The target was a Fis family transcriptional regulator from Pseudoalteromonas.

Target sequence: MRKTDKKKDNTLRKALTRFCNEHCEPLSGFEWLTHVIDWQRADNIKVIVVFTTDEQLRSFLGSQMRPQLEAQLMAVLKAEDLAMHNPKKQIVYDTEQQCKVGHNGNWARRLSHL

Starting nanobody sequence, numbered sequentially rather than by an antibody scheme: QLQLVESGGGLVQPGGSLRLSCEASGFTFSTYDNGWYRQAPGKQRELVAFIYRRGGTAYADSVKGRFTISRDNAKNTVYLQMNSLRPEDTAIYYCATRLSGFRGGVDLELYWGKGTPVTVSS

Every structure and binding outcome described here was computed, not measured.

The first step, Y52K in the binder's CDR2, gave a poorer predicted binder. The tyrosine had rested against target E31, T52 and E96, whereas the lysine variant could not be placed with confidence. A positive charge might seem suited to two glutamates, but it apparently could not substitute for the broad ring.

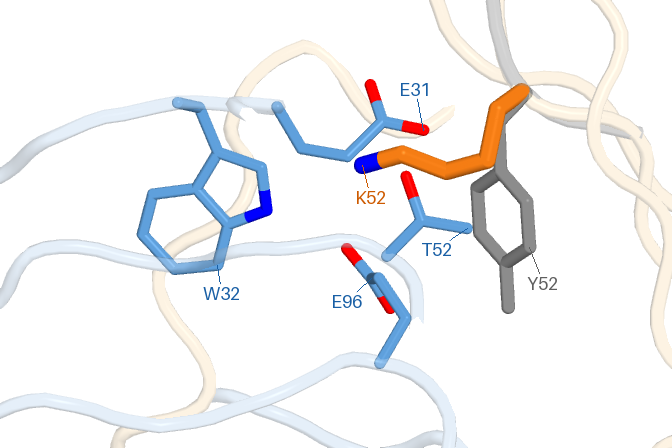
Y52K laid onto the earlier pose near target E31, T52 and E96, with the old side chain gray, the new one orange and target residues blue. Here and below, any dashes link polar atoms that lie close in one sampled model; some don't hold up in repeat predictions, and the text doesn't count them.

Pairing Y52F with G105P in CDR3 was also predicted to be deleterious. Phenylalanine kept the ring but lacked the hydroxyl, while proline constrained a position that had only grazed target R13, T34 and H35. No reliable pose emerged, and the two effects could not be separated.

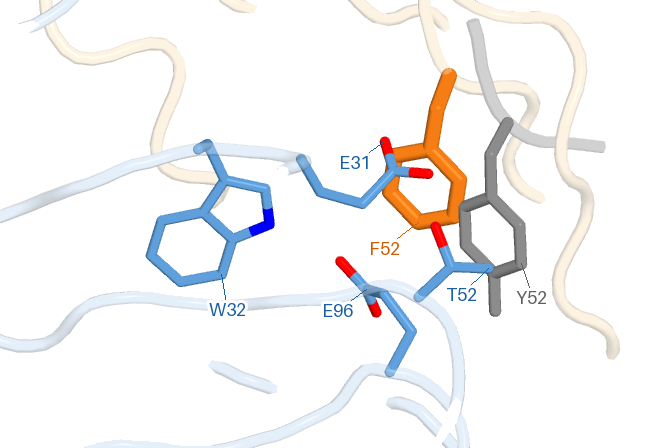
Y52F beside target E31, T52 and E96.

With R98Y in CDR3, the modelled interface deteriorated. The arginine had formed a salt bridge with target E96, which an uncharged tyrosine could not reproduce. The variant's own contacts were uncertain.

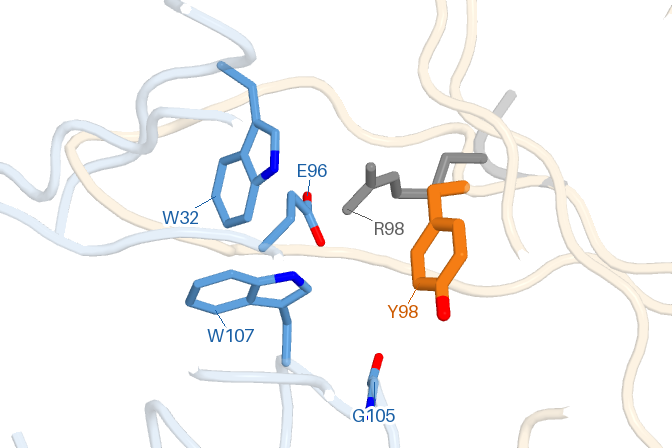
R98Y laid onto the earlier pose near target W32, E96 and W107.

Y52K together with G104F in CDR3 produced a predicted loss. Binder G104 had made no stable target contact, and the variant had no dependable pose. Since Y52K had already been unfavorable alone, the step showed only that the added phenylalanine did not rescue it.

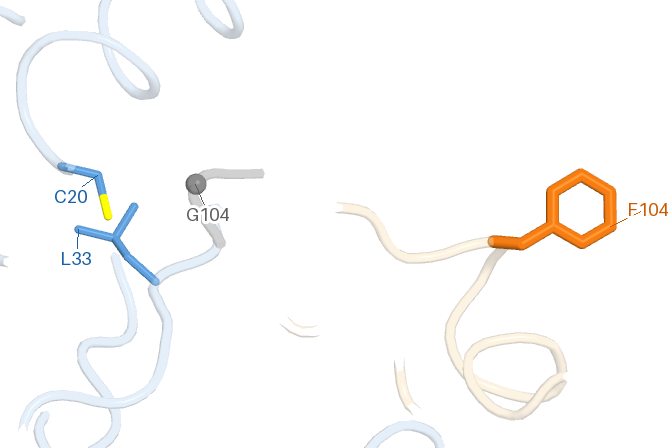
G104F laid onto the earlier pose near target C20 and L33.

The CDR2 replacement R53K was predicted to be deleterious. The arginine had made a salt bridge with target E25 and a hydrogen bond to the backbone of target E31. Lysine preserved the charge, yet the binding geometry became uncertain, suggesting that the reach and multiple hydrogen-bond donors of arginine mattered.

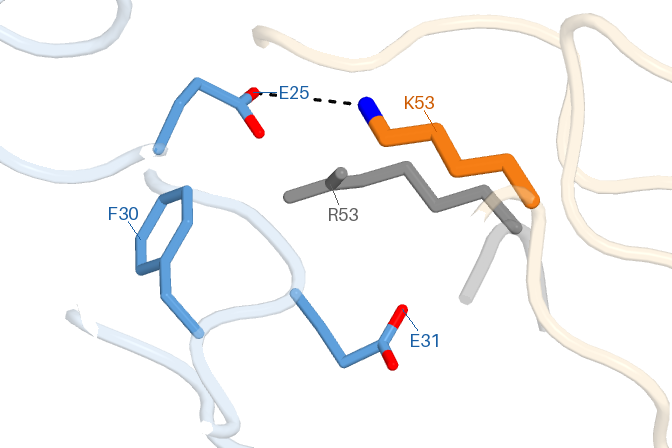
R53K beside target E25, F30 and E31.

R98M made a poorer predicted binder than the incumbent, which was still the starting design. Methionine offered a long, flexible chain but no charge to pair with target E96. No trustworthy pose was obtained, and length alone appeared insufficient.

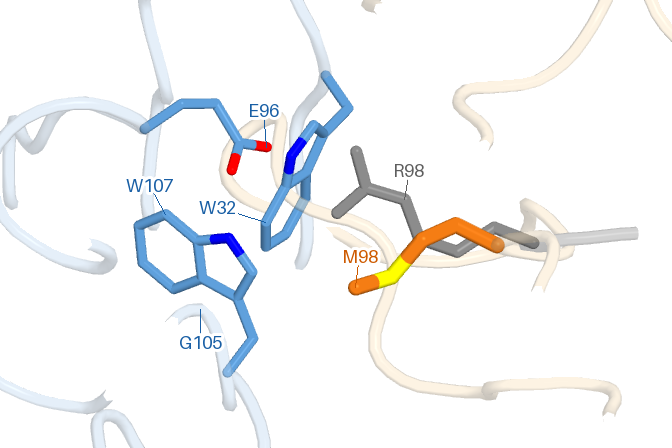
R98M laid onto the earlier pose near target W32, E96 and W107.

When R53M was combined with R103M in CDR3, the modelled interface deteriorated. Binder R103 had lain against target W32 and shared a backbone hydrogen bond with target L33, both possible in principle for methionine. Removing the salt bridge from binder R53 to target E25 seemed the likelier cause, although a double replacement with unresolved contacts could not establish this.

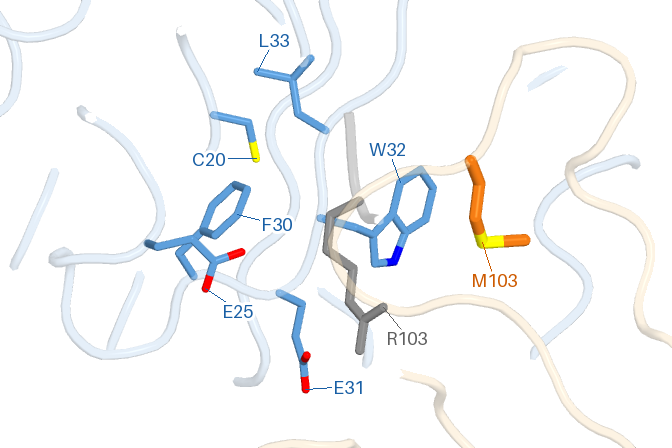
R103M laid onto the earlier pose near target W32 and L33.

A predicted loss followed R54G in CDR2 with L108F in CDR3. Binder R54 had hydrogen-bonded to the target backbone at E25, L27 and F30 and leaned on F30, while binder L108 had nestled among target W32, W107 and L111. Glycine removed one side chain and phenylalanine enlarged the other, so either might have unsettled the pose, which was no longer well defined.

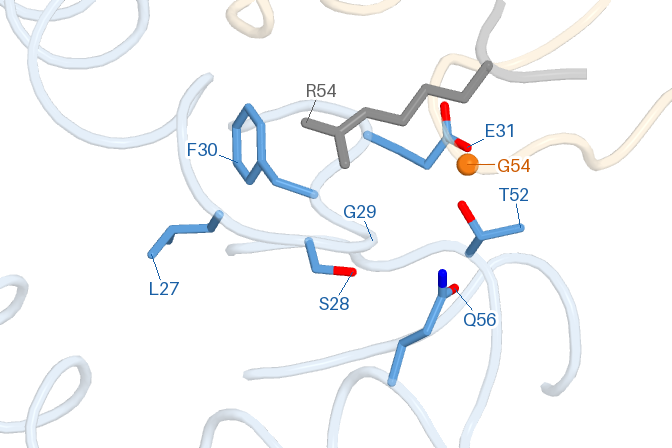
R54G beside target L27, G29 and F30.

L108M alone was predicted to be deleterious. Methionine remained hydrophobic, but the variant could not be positioned reliably. The compact, branched shape of leucine may have fitted target W32, W107 and L111 better than a more flexible chain.

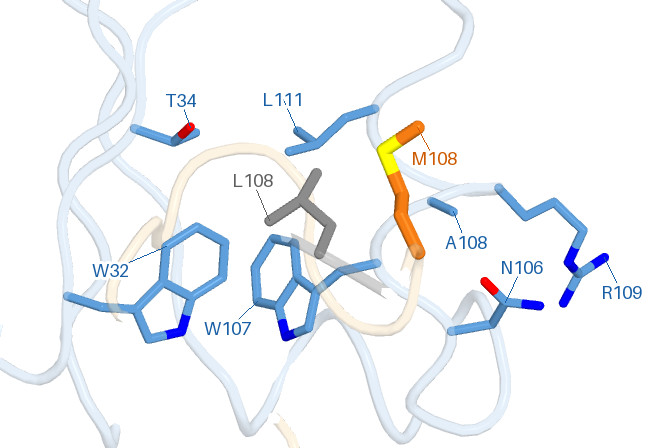
L108M laid onto the earlier pose near target W32, W107 and L111.

The double replacement Y52V and R54N yielded a poorer predicted binder. Valine offered less surface to target E31, T52 and E96, and asparagine was probably too short for the target backbone groups that arginine had reached. Without a credible pose, the loss could not be assigned to either.

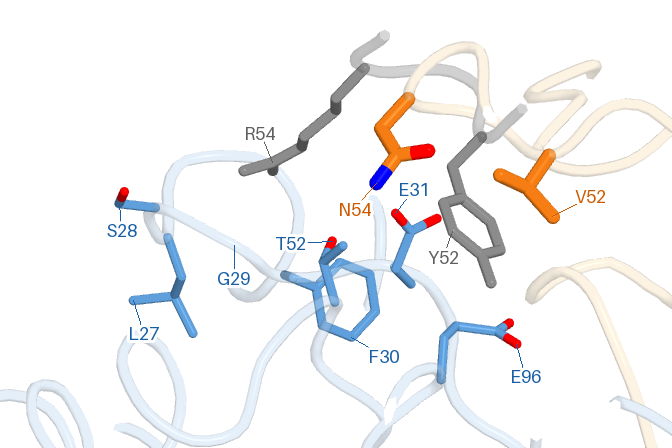
R54N and Y52V beside target L27, F30, E31, T52 and E96.

R98T brought a predicted loss. Short, neutral threonine could not maintain the salt bridge to target E96, and its placement was unclear. Aromatic, aliphatic and polar replacements had now all fallen short here, pointing to their shared lack of positive charge.

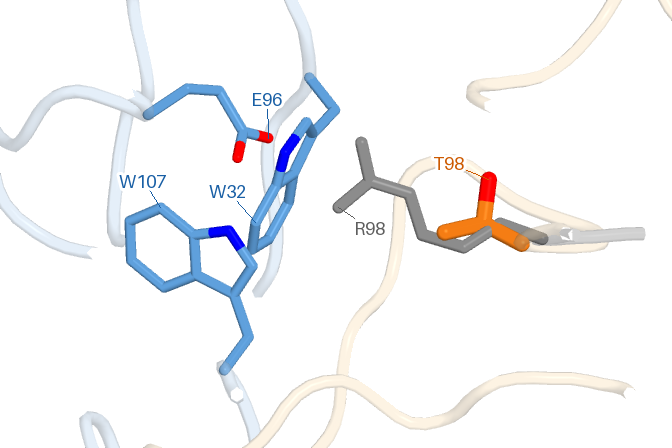
R98T laid onto the earlier pose near target W32, E96 and W107.

R103T was predicted to be neutral. Threonine retained the packing against target W32 and the backbone hydrogen bond with target L33, and added a hydrogen bond to target T34. The position seemed to depend more on its main chain than on arginine itself. The starting design remained the incumbent.

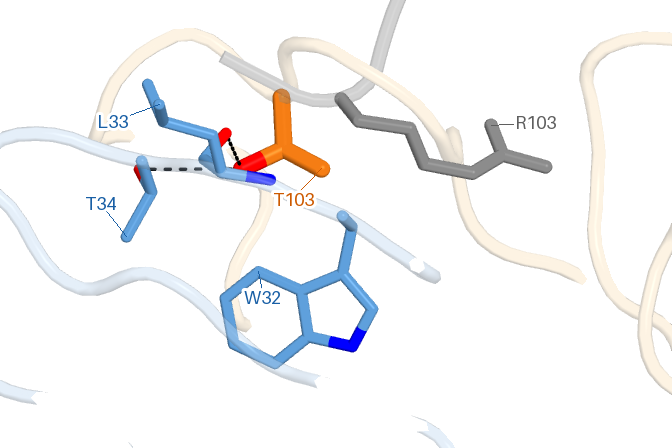
R103T near target W32, L33 and T34, with the old binder laid onto the new pose.

With G56T in CDR2 and V106E in CDR3, the modelled interface improved, and the variant became the incumbent. Glycine had lacked a consistent partner, whereas threonine packed against target T52. Valine had merely brushed target T34, whereas glutamate formed a salt bridge with target R13. Elsewhere, binder F102 gained contact with target H35, and binder L108 traded target W107 for A108. Both replacements put underused positions to work, so neither could be credited alone.

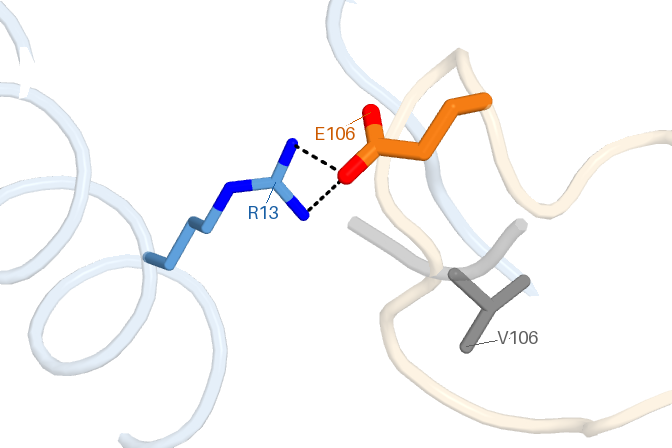
V106E near target R13, with the old binder laid onto the new pose.

D33I in CDR1 was predicted to be beneficial and was carried forward. The aspartate had held a negative charge close to target E31 and E96. Isoleucine made only glancing contact with these residues and target W32, so relief of repulsion was a likelier explanation than new packing. Binder R53 also engaged target E31 more fully, and binder L108 regained target W107. In exchange, binder G101 lost a backbone hydrogen bond with target E31, and binder F102 lost its packing against target L16 and H35.

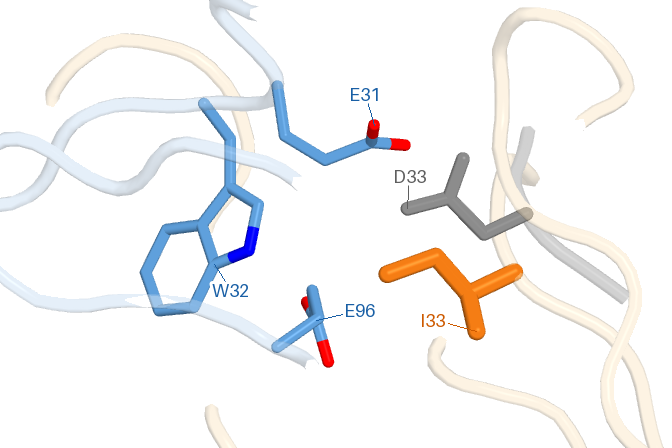
D33I beside target E31, W32 and E96.

Y52I with R98E caused a large predicted loss, leaving the incumbent unchanged. The tyrosine had contacted target T52 and E96, while the arginine had paired with E96 and lain against target W32 and W107. No convincing pose remained. Reversing the charge probably turned attraction into repulsion, although removal of the ring may also have contributed.

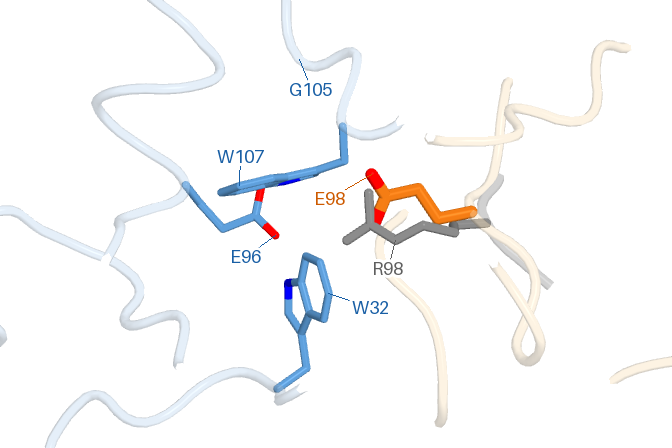
R98E laid onto the earlier pose near target W32, E96 and W107.

The adjacent CDR3 replacements L99P and S100G gave a far better predicted binder, the new incumbent. Neither original residue had touched the target consistently. The proline still did not, and the glycine only skimmed target E31 and W32. Around them, however, target E31 gained packing from binder I33, a salt bridge from binder R53 and a restored backbone hydrogen bond with binder G101. The replaced residues' own contacts did not explain the gain. Proline restricts the backbone and glycine permits unusual turns, so together they may have favored a better-fitting loop.

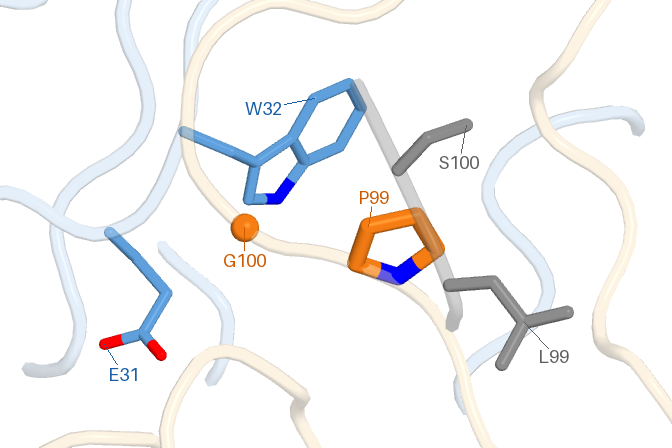
S100G and L99P near target E31 and W32, with the old binder laid onto the new pose.

F102Y in CDR3 left predicted binding about the same and was not retained. Both rings packed against target R13, L16, T17, C20 and L33. Tyrosine exchanged packing against target T34 and H35 for a hydrogen bond to H35. Meanwhile, binder G105 lost its hydrogen bonds to those two residues, and binder L108 lost contact with T34, so the changes may have cancelled out.

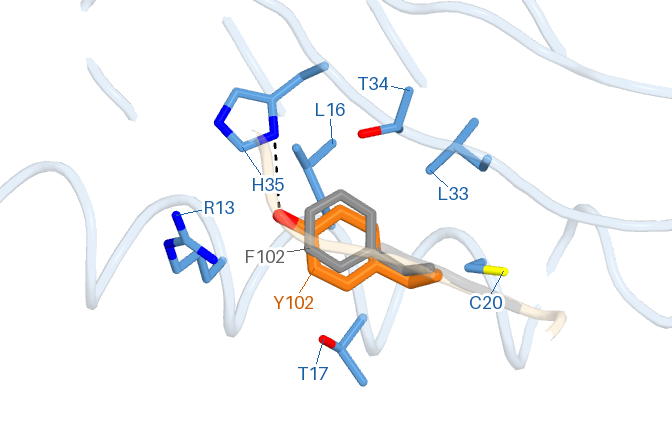
F102Y among target R13, L16, T17, C20, L33 and H35.

G105P on its own produced a predicted gain and was kept. In the incumbent, the glycine backbone had hydrogen-bonded to target T34 and H35. Proline gave up those bonds and packed against H35, while binder F102 and L108 lost contact with target T34. The new packing and a stiffer loop may have outweighed these costs. The result cast suspicion on Y52F in the earlier pairing, although the surrounding sequence had since changed.

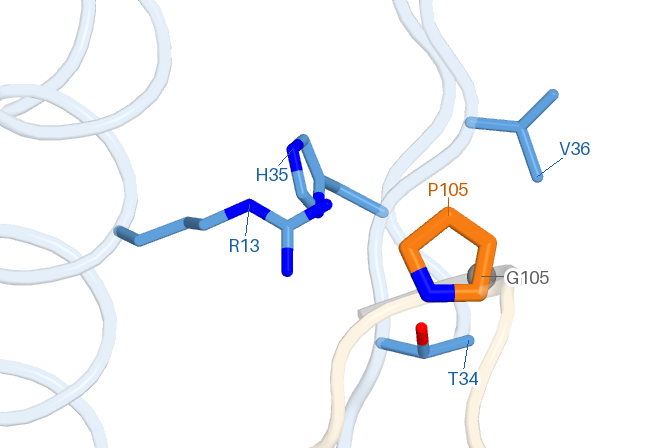
G105P beside target R13, T34 and H35.

The best design overall carried D33I, G56T, L99P, S100G, G105P and V106E. It was a far better predicted binder than the starting nanobody, with a confidently modelled interface.

Final sequence: QLQLVESGGGLVQPGGSLRLSCEASGFTFSTYINGWYRQAPGKQRELVAFIYRRGTTAYADSVKGRFTISRDNAKNTVYLQMNSLRPEDTAIYYCATRPGGFRGPEDLELYWGKGTPVTVSS

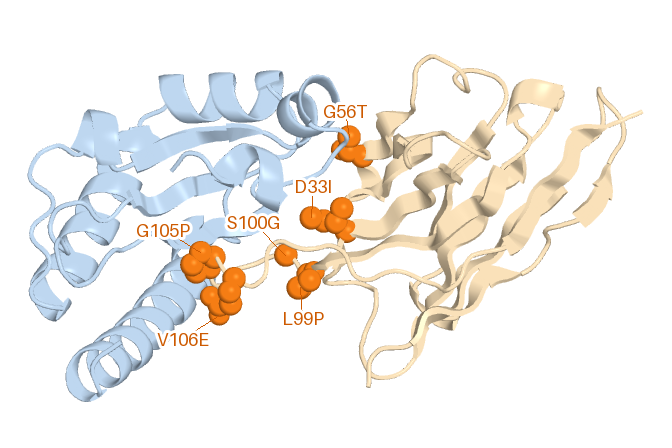
The final complex, with the target pale blue, the binder pale orange and side chains that differ from the start as orange spheres.

Taken together, the predictions favored a binder that complemented the target's charges. Binder R53 and R54 addressed target E25 and the nearby backbone, R53 also paired with target E31, and binder R98 paired with target E96. An uncharged residue suited binder position 33 beside this acidic patch, whereas glutamate at binder position 106 met target R13.

For packing, the favored binder had Y52 against target E31, T52 and E96, an aromatic ring at 102 against the target helix bearing L16, T17 and C20, and leucine at 108 against target W32, W107 and L111. Binder T56 and P105 added contacts with target T52 and H35, respectively. The backbone of binder G101 and R103 bonded to the target strand from E31 to T34, probably helped by the preceding proline and glycine, while framework Y37, R45 and L47 met target N104.

The predictions argued against acidic binder residues near target E31 and E96, against giving up the binder's tyrosine at 52 or arginine at 98, and even against the conservative replacements R53K and L108M.